Engineer: The target is a DUF4325 domain-containing protein from Methanosarcinaceae, and the chain shown may be only one domain of it. The binder is an antibody Fv, with heavy-chain residues marked H: and light-chain residues L:. Numbering is sequential along each chain.
Target sequence: MNMLEAERINIKDKLSAHLSLRDSANQFFDELKQTNDAGNITIDFKDVQSISRSFAQQFLYRLENSDKEYTCINKPRKVEMMFKTVKNKGDKPVVVNSDESSVVNLSSALH
Starting Fv: VH: QVQLQESGAELVRPGASVKLSCKASGYTFTIFPMNWVKQRPGQGLEWIGNIYPRYDKTNYNQKFKDKATLTVDKSSNTAYIQLSSPTSEDSAVYYCTRPSNPNSYWGQGTTLTVSA VL: DIQLTQSPALMSASPGEKVTMTCSASSSVRDVYWYQQKPRSSPKPWIYLTNHLVSGVPARFSGSGSGTSYSLTISSMEAEDAATYYCQQINSPPSTFGGGTKLELK

Predicted structure:
């Protein structure tokens, strides 16, 4: 174990390019707890292609309720927007962003 | 809030062993390594070593292996560095630091002066 | 051990000038970390993971590099940027720092 450097984990390699299930988020963190003693973990979202609202909700919950410190890097726009949406407590539908063909998936609000 | 509070400045005679402390708060002490860094004027920053409190596992820079001993007290969340047989070369500011992404956290530094 | 060599050891710049300093590693490292230090103060984390600014660091700072060659750039010098800058690698034990680049206001 390298005690000097934060562990770096590619989430696509651990789970999938399509992050869809709440149980997969739980499994990801449960496996980290069992196999990784480091207090700092870098989670690399490179090549993630989709993320559901239920996965994002559970992922952020687990991340915020951990003794570990996490840094998420290389988040695709879809992942960034989903995390922003899940963190916001809004009474209105999320407005679709039309600037770059990268559209926030409004279906996550319907799941 | 993460804080590293180091012990106060020390003035010691050559050969009189000295132990400096770093009290940590605001995080789970056992799951992050504690590092020690030496700074003398004109020599910049030197990594002395680290200790992982959960296992009492240490890693030393070979330069300091026979000079420094790193320990922790998990009940008080305190890390220590003990310097054996101090000489004038050991006069420096000693920092404790805890790694993180995005931030590492640094103590305020302890000035050690080894008088003739 | 991986030696980090910072260049130049001393430089000066006028307000508004672009500043670039380098950190060269004796063998490949994954990332470097940069620190700013002013007199009588502890080093401050400045750039982490080669090119990510620590919160509160002005946007005029940037970091770049890979392998054995890394740099810190200030797009437009300001008086408050006068300080000593250190690079560090933590990829391979023992962790090592560069010797520092002292940046003075001209």
């Amino acid at each position: 174990m390298n005690m000097l450097e934060a562990e770096r984990i590619n989430i696509k390699d651990k789970l999938s390019a399509h992050l869809s299930l709440r149980d997969s988020a739980n499994q990801f963190f449960d496996e980290l707890k069992q196999t990784n003693d480091a207090g700092n973990i870098t989670i690399d979202f490179k090549d993630v292609q989709s993320i559901s609202r239920s996965f994002a909700q559970q992922f952020l919950y687990r991340l915020e309720n951990s003794d570990k410190e996490y840094t998420c890097i290389n988040k695709p726009r879809k992942v960034e927007m989903m995390f922003k949406t899940v963190k916001n407590k809004g009474d209105k539908p999320v407005v679709v962003n039309s600037d770059e063909s990268s559209v926030v998936n409004l279906s996550s609000a319907l799941h | 809030q993460v804080q590293l509070q180091e012990s106060g400045a020390e003035l010691v005679r050559p050969g009189a062993s000295v132990k400096l402390s770093c009290k940590a708060s605001g995080y789970t002490f056992t799951i992050f390594p504690m590092n020690w860094v030496k700074q003398r004027p004109g020599q910049g920053l030197e990594w002395i070593g680290n200790i992982y409190p959960r296992y009492d596992k240490t890693n030393y820079n070979q330069k300091f292996k026979d000079k420094a001993t790193l320990t922790v007290d998990k009940s008080s969340n305190t890390a220590y560095i003990q310097l054996s047989s101090p000489t004038s070369e050991d006069s420096a500011v000693y920092y404790c630091t805890r790694p993180s992404n995005p931030n590492s956290y640094w103590g305020q530094g302890t000035t050690l002066t080894v008088s003739a | 051990d991986i030696q980090l060599t910072q260049s130049p050891a001393l430089m000066s710049a006028s307000p508004g000038e672009k500043v670039t300093m380098t950190c060269s590693a004796s063998s490949s490292v994954r990332d470097v970390y940069w620190y700013q230090q002013k007199p009588r103060s502890s080093p401050k984390p400045w750039i982490y993971l080669t090119n990510h600014l620590v919160s509160g660091v002005p946007a005029r700072f940037s970091g770049s590099g890979s392998g054995t060659s890394y740099s810190l750039t200030i797009s437009s010098m300001e008086a408050e940027d006068a300080a000593t800058y250190y690079c560090q690698q933590i990829n391979s034990p023992p962790s090592t720092f560069g010797g520092g680049t002292k940046l003075e206001l001209k």
Where does it sit, and what holds it there?

Analyst: Structures and outcomes here are both computed: each result is a forecast of how binding changes, and no experiment stands behind it. The modelled site joins strand residues (Ala6, Arg8, Asn40, Thr42, Glu69, Thr71, Ile73) to loop residues around Met3, Asp37 and Asp67. The heavy chain covers most of it. H:Arg54 forms a salt bridge with target Asp37, H:Arg98 another with Glu69, and H:Phe32 lies against Gly39, Asn40 and Glu69. The light chain works near the target's N-terminus, around Leu4 and Glu5. Each variant is compared with the parent, the best design so far.

Engineer: Start in CDR-L1 with L:R30K, which swaps one positively charged side chain for another. How does it fare?

Analyst: The R30K variant is predicted to impair binding, so the parent stays. L:Arg30 makes a salt bridge with target Glu5, whereas the model cannot place L:Lys30 reliably. Positive charge alone, it seems, is not enough here.

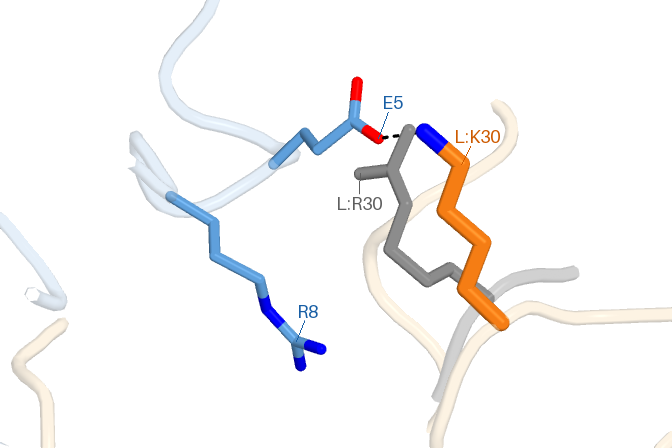
Close-up of L:R30K, with the old side chain in gray, the new one in orange and target residues Glu5 and Arg8 in blue. Dashes in these pictures mark polar contacts in a single prediction; a bond that most other predictions lack is treated as absent in the text.

Engineer: Next is L:P93I in CDR-L3, a compact ring exchanged for a longer, branched hydrophobic side chain.

Analyst: This variant ranks higher than the parent and replaces it. L:Pro93 rests on target Leu4; L:Ile93 keeps that contact and also reaches Asn2. Across the interface, H:Asn50 gains a hydrogen bond to the backbone of Met3. A likely reason is that isoleucine offers more hydrophobic surface to Leu4.

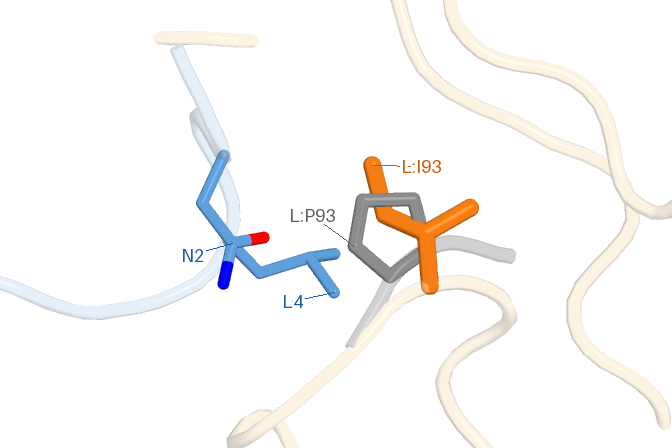
Close-up of L:P93I with target residues Asn2 and Leu4.

Engineer: With L:Ile93 in the parent, take L:R30P, which puts a rigid, uncharged residue in CDR-L1.

Analyst: R30P is predicted to impair binding and is not carried forward. In this parent L:Arg30 pairs with Glu5 and also lies along target Arg8, a neighbor of like charge. L:Pro30 keeps no lasting contact. L:Leu49 gains Ile73, but H:Tyr52 loses its hydrogen bond to the Asp37 backbone, H:Lys57 leaves Met3, and the backbone of L:Asn91 lets go of Asn2. Proline cannot replace the lost charge, which probably contributes.

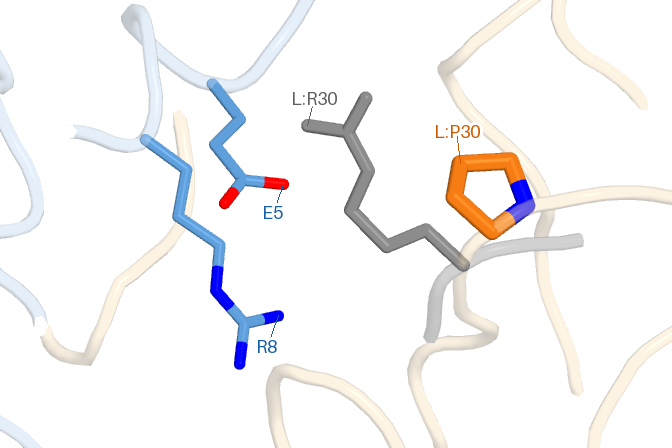
Close-up of L:R30P with target residues Glu5 and Arg8.

Engineer: Now two small trims in CDR-L3, made together: L:I90V/S95A.

Analyst: The pair leaves predicted binding about level, and the parent is kept. L:Val90 still touches Leu4 and Glu5, as L:Ile90 does, and L:Ala95 still meets Leu4, as L:Ser95 does. H:Ser100 picks up a hydrogen bond to Asn40, with no clear benefit. The near-unchanged contacts fit the flat result, though the two edits are not separated.

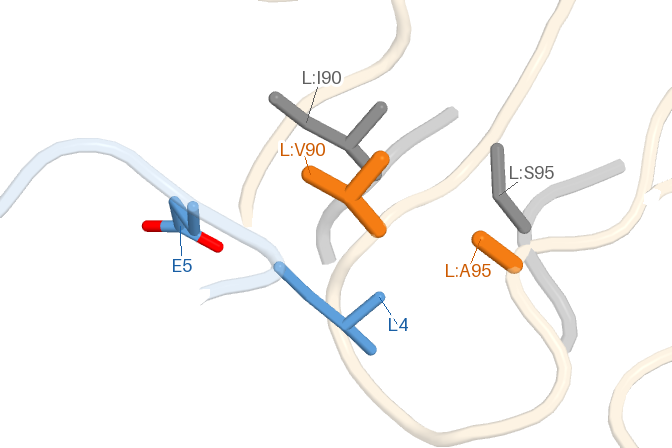
Close-up of L:I90V/S95A with target residues Leu4 and Glu5.

Engineer: What about one edit on each chain, H:Y52T in CDR-H2 with L:N91F in CDR-L3? One removes an aromatic ring and the other adds one.

Analyst: Together they rank lower, and the parent stands. H:Tyr52 covers target Met1 and Met3 and hydrogen-bonds to the backbone of Asp37; H:Thr52 holds on to nothing. L:Asn91 gives up its backbone hydrogen bond to Asn2, and L:Phe91 only grazes Leu4. The whole pose shifts, and H:Pro33, H:Trp47 and H:Asn50 lose contacts with Met3 or Leu4. Threonine is probably too small to cover the methionines, but the blame cannot be divided between the edits.

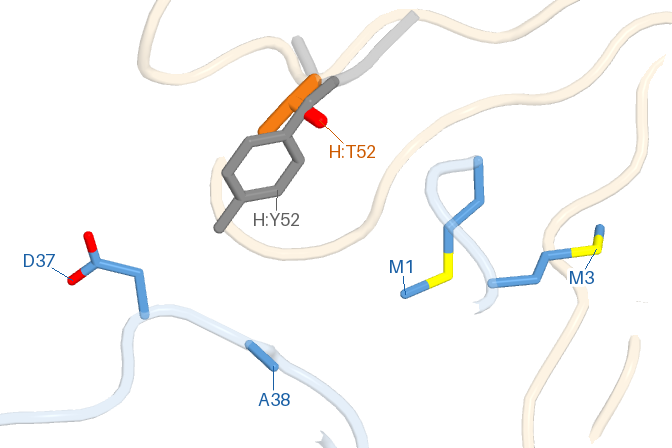
Close-up of H:Y52T with target residues Met1, Met3, Asp37 and Ala38.

Engineer: Still in CDR-H2, H:K57F trades a long charged side chain for an aromatic one.

Analyst: It is predicted to impair binding, so lysine remains in the parent. H:Lys57 lies along target Met3, while H:Phe57 has no position the model is sure of. Phenylalanine might look suited to a methionine, yet the contacts show only that the lysine's contact is lost, not why the ring fails to replace it.

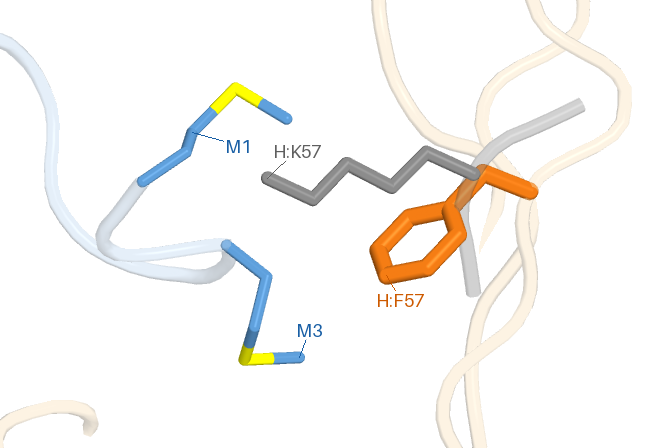
Close-up of H:K57F with target residues Met1 and Met3.

Engineer: Back to the light chain for a double edit, L:R30F/L49Y, which puts two aromatic residues in CDR-L1 and CDR-L2.

Analyst: This variant ranks far lower, and neither edit is kept. The parent's L:Arg30 has its salt bridge with Glu5 and its contact with Arg8, while L:Leu49 just brushes Arg8, Thr42 and Ile73. Neither new ring is placed with confidence. Phenylalanine cannot pair with Glu5's charge, a plausible part of the loss, but L49Y may matter too.

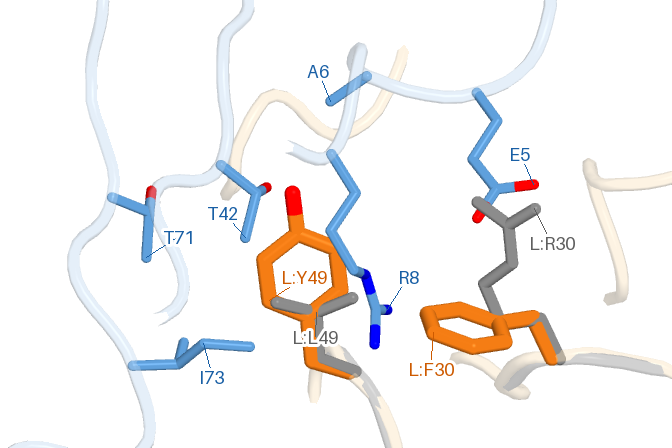
Close-up of L:R30F/L49Y, with the variant laid onto the earlier design's pose, and target residues Glu5, Ala6, Arg8, Thr42, Thr71 and Ile73.

Engineer: And L:R30G alone, which strips that position of its side chain?

Analyst: R30G is predicted to impair binding by a wide margin, and the parent keeps its arginine. The salt bridge with Glu5 and the contact with Arg8 both go, and the model is unsure how residue 30 sits. Glycine has no side chain with which to rebuild either, the simplest reading of the drop.

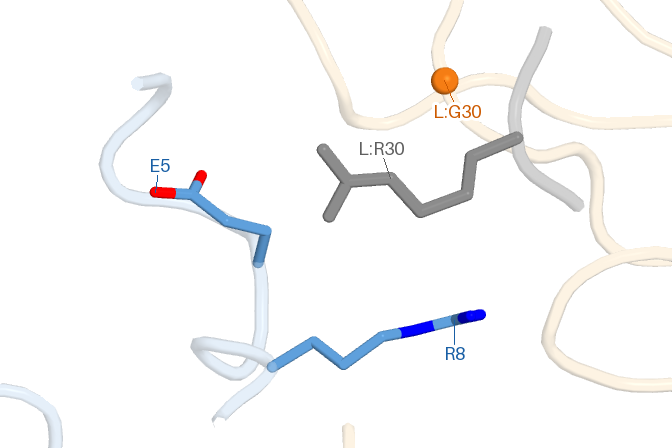
Close-up of L:R30G with target residues Glu5 and Arg8.

Engineer: Move to CDR-H3: H:P99F, a small ring replaced by a large aromatic one.

Analyst: P99F is predicted to improve binding and becomes part of the parent. H:Pro99 offers only a backbone hydrogen bond to target Asn40; H:Phe99 settles on Leu4 instead. H:Tyr55 now touches Asp37 and H:Ser100 touches Asn40, while L:Ile93 gives up Asn2. Phenylalanine's larger hydrophobic surface probably suits Leu4, and that seems to outweigh the lost hydrogen bond.

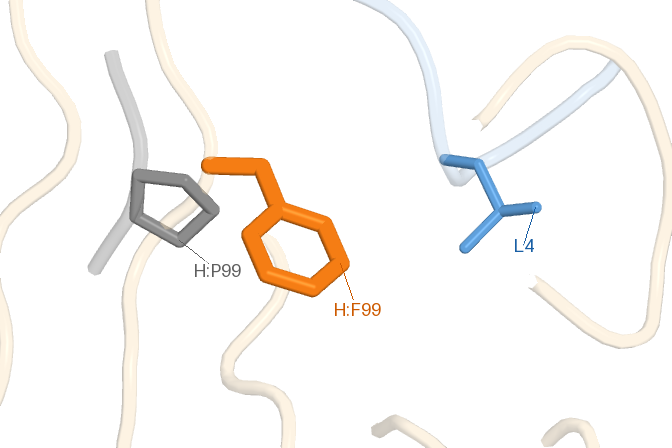
Close-up of H:P99F with target residue Leu4.

Engineer: With H:Phe99 in place, consider H:N50I in CDR-H2, polar to hydrophobic beside the target's N-terminal loop.

Analyst: It ranks lower, so asparagine stays. H:Asn50 hydrogen-bonds to the backbone of Met3 and touches its side chain. H:Ile50 still meets Met3 and adds Leu4, but isoleucine's side chain cannot hydrogen-bond. H:Asn101 gains contact with Thr71, while H:Pro33 leaves Met3 and H:Tyr55 leaves Asp37. The extra hydrophobic contact apparently does not repay the lost polar one.

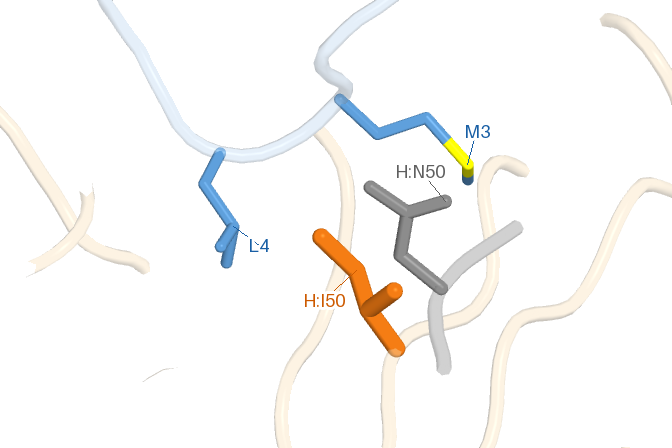
Close-up of H:N50I with target residues Met3 and Leu4.

Engineer: Another edit at the CDR-L1 arginine: L:R30H, which keeps a polar side chain that can still hydrogen-bond.

Analyst: R30H is predicted to impair binding, and the parent is unchanged. L:His30 does stay with Glu5, by a hydrogen bond and direct contact, but the salt bridge is gone. Elsewhere the changes are mixed: H:Phe32 reaches Lys68 and H:Ser100 bonds to Glu69, while H:Asn101 loses a backbone hydrogen bond to Asn40 and H:Pro102 leaves Thr71. Histidine is less reliably charged than arginine, which may weaken its hold on Glu5.

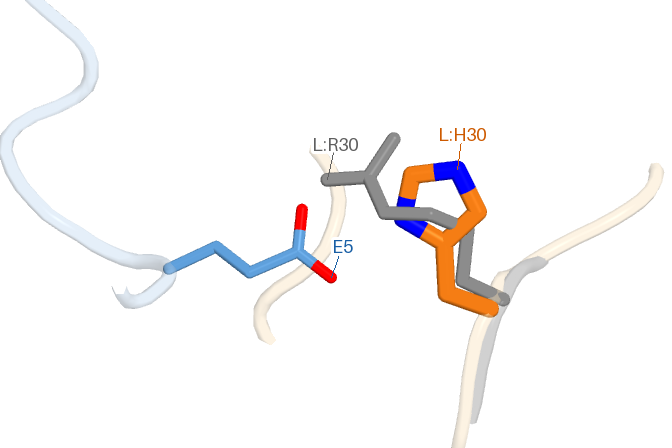
Close-up of L:R30H, with the old binder laid onto the new pose, and target residue Glu5.

Engineer: Then a light-chain pair, L:H52Y in CDR-L2 with L:I90L in CDR-L3.

Analyst: The pair ranks higher, and both edits enter the parent. L:His52 only skims Ile73 and Asn74, whereas L:Tyr52 rests firmly on Ile73. L:Leu90 keeps the contacts L:Ile90 has with Leu4 and Glu5. H:Asn101 gains a hydrogen bond to Thr71 but loses its backbone one to Asn40. Surprisingly, L:Arg30 drops its salt bridge with Glu5 and lies against Arg8, despite the like charges. Tyrosine's larger aromatic surface on Ile73 may help, but the gain belongs to the pair.

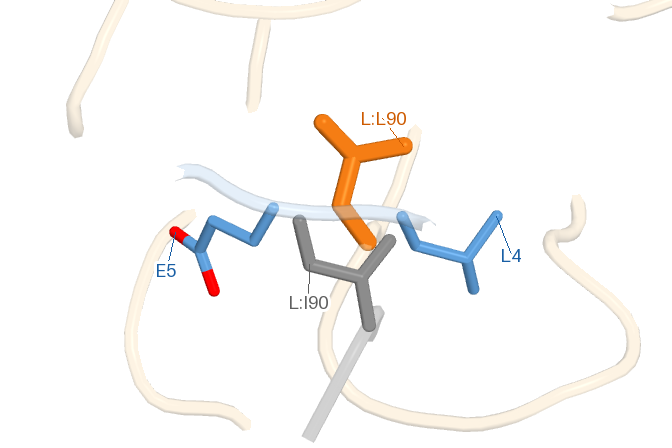
Close-up of L:I90L with target residues Leu4 and Glu5.

Engineer: From this new parent, H:P33H in CDR-H1 brings in a larger, polar ring.

Analyst: Predicted binding barely moves, and the parent keeps proline. H:His33 touches Met3 just as H:Pro33 does, but H:Tyr52 and H:Lys57 both lose their contact with that methionine. Those losses might be expected to cost something; the contacts don't explain why the ranking holds.

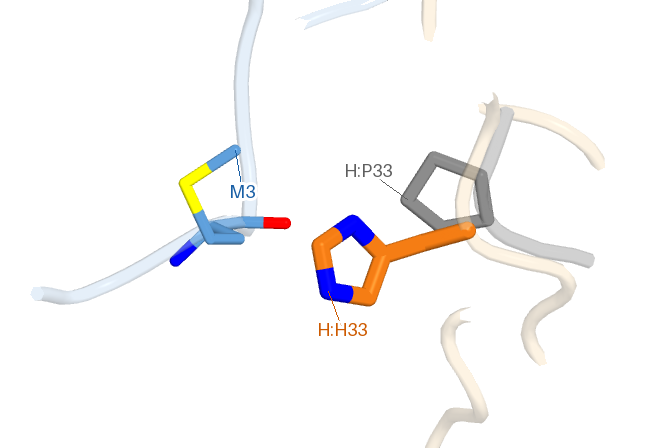
Close-up of H:P33H with target residue Met3.

Engineer: One position back, H:F32Y adds a single hydroxyl to the ring.

Analyst: F32Y ranks lower and is dropped. H:Tyr32 gains a hydrogen bond to the backbone of Gly39 and still covers Gly39 and Asn40, but it leaves Glu69. Around it, H:Thr28 loses contact with Asp67, H:Ile31 with Lys68 and H:Tyr55 with Asp37. The added polar group seems to earn less than the surrounding contacts it costs.

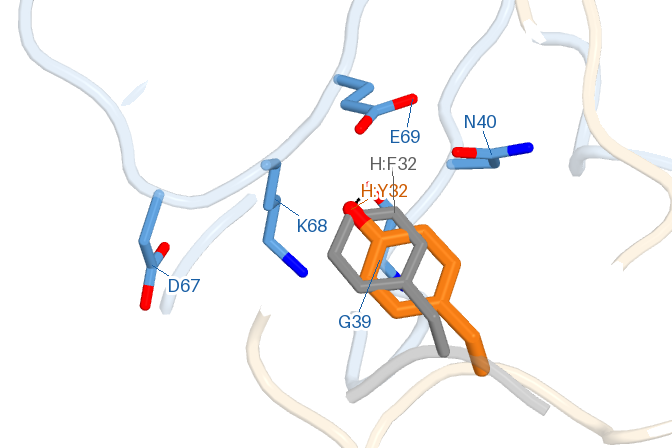
Close-up of H:F32Y with target residues Gly39, Asn40, Asp67, Lys68 and Glu69.

Engineer: Does the same tyrosine behave differently with a reshaped neighbor, as H:I31L/F32Y?

Analyst: No, this variant is also predicted to impair binding, and the parent remains. H:Leu31 keeps its backbone hydrogen bond with Gly39 and its contact with Asp67, but not Lys68. H:Tyr32 bonds to the Gly39 backbone and this time stays on Glu69. H:Thr28 loses Asp67 altogether, and H:Tyr55 again leaves Asp37. Keeping Glu69 is evidently not enough to rescue tyrosine here.

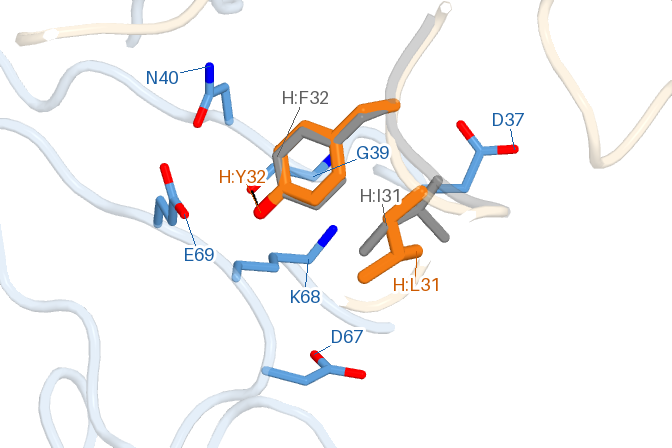
Close-up of H:I31L/F32Y, with the old binder laid onto the new pose, and target residues Asp37, Gly39, Asn40, Asp67, Lys68 and Glu69.

Engineer: And H:Y27L/F32N, which removes both aromatic rings from this stretch of CDR-H1?

Analyst: It ranks far lower, and the parent holds. H:Tyr27 has no lasting target contact, and H:Leu27 merely grazes Glu69. H:Asn32 hydrogen-bonds to Glu69 and to the backbone of Asn40, but its only packing is on Gly39. L:Arg30 regains its salt bridge with Glu5, yet H:Arg54 loses the one with Asp37 and H:Thr28 lets go of Asp67. Losing the broad phenylalanine surface probably hurts, though Y27L could share the blame.

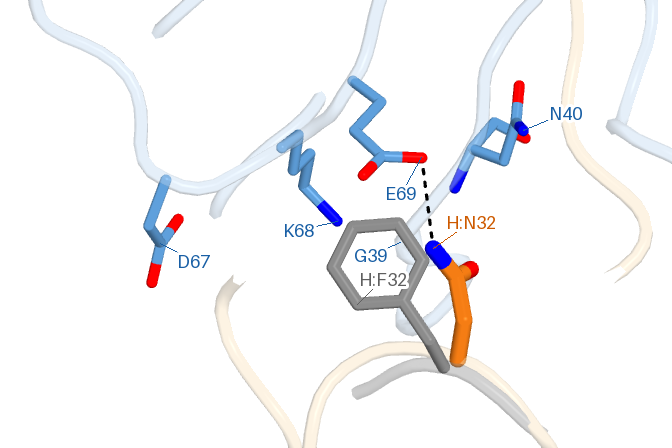
Close-up of H:F32N with target residues Gly39, Asn40, Asp67, Lys68 and Glu69.

Engineer: Which design stands at the end?

Analyst: The parent carrying L:P93I, H:P99F and L:H52Y/I90L. It ranks far higher than the starting Fv, with moderate confidence in its modelled interface.
Final Fv: VH: QVQLQESGAELVRPGASVKLSCKASGYTFTIFPMNWVKQRPGQGLEWIGNIYPRYDKTNYNQKFKDKATLTVDKSSNTAYIQLSSPTSEDSAVYYCTRFSNPNSYWGQGTTLTVSA VL: DIQLTQSPALMSASPGEKVTMTCSASSSVRDVYWYQQKPRSSPKPWIYLTNYLVSGVPARFSGSGSGTSYSLTISSMEAEDAATYYCQQLNSIPSTFGGGTKLELK

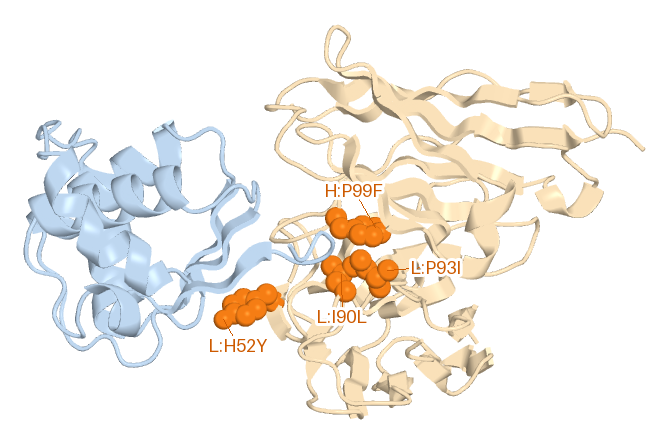
The whole final complex, with the target in pale blue, the binder in pale orange and the side chains that differ from the start as orange spheres.

Engineer: So what does this target want from a binder?

Analyst: The predictions favor hydrophobic cover over target Leu4, where H:Phe99 and L:Ile93 each help as single edits. L:Leu90 also sits there, but its gain is tied to L:Tyr52, which lies on Ile73. Near Met3, they favor keeping H:Asn50 for its hydrogen bond to the backbone and H:Lys57 for its contact; isoleucine and phenylalanine, respectively, rank lower. H:Tyr52 looks valuable too, though its only test is paired with L:N91F.

At H:32, phenylalanine is preferred. Tyrosine ranks lower with or without I31L, and asparagine does far worse alongside Y27L, so new hydrogen bonds there are no substitute for a plain aromatic ring. H:Arg54 and H:Arg98 supply positive charge to Asp37 and Glu69; neither is edited, so their importance is inferred from contacts alone.

L:Arg30 is best left alone: lysine, histidine, proline and glycine all rank lower, as does phenylalanine paired with L49Y. Its salt bridge with Glu5 cannot be the whole story, since the final design lacks it, and none of those replacements is tried in that final setting. H:33 and L:95 look more forgiving, the latter judged only alongside I90V. Above all, the predictions advise against giving up an established polar contact for extra hydrophobic surface, unless, as with H:P99F, the new side chain finds a firm place to rest.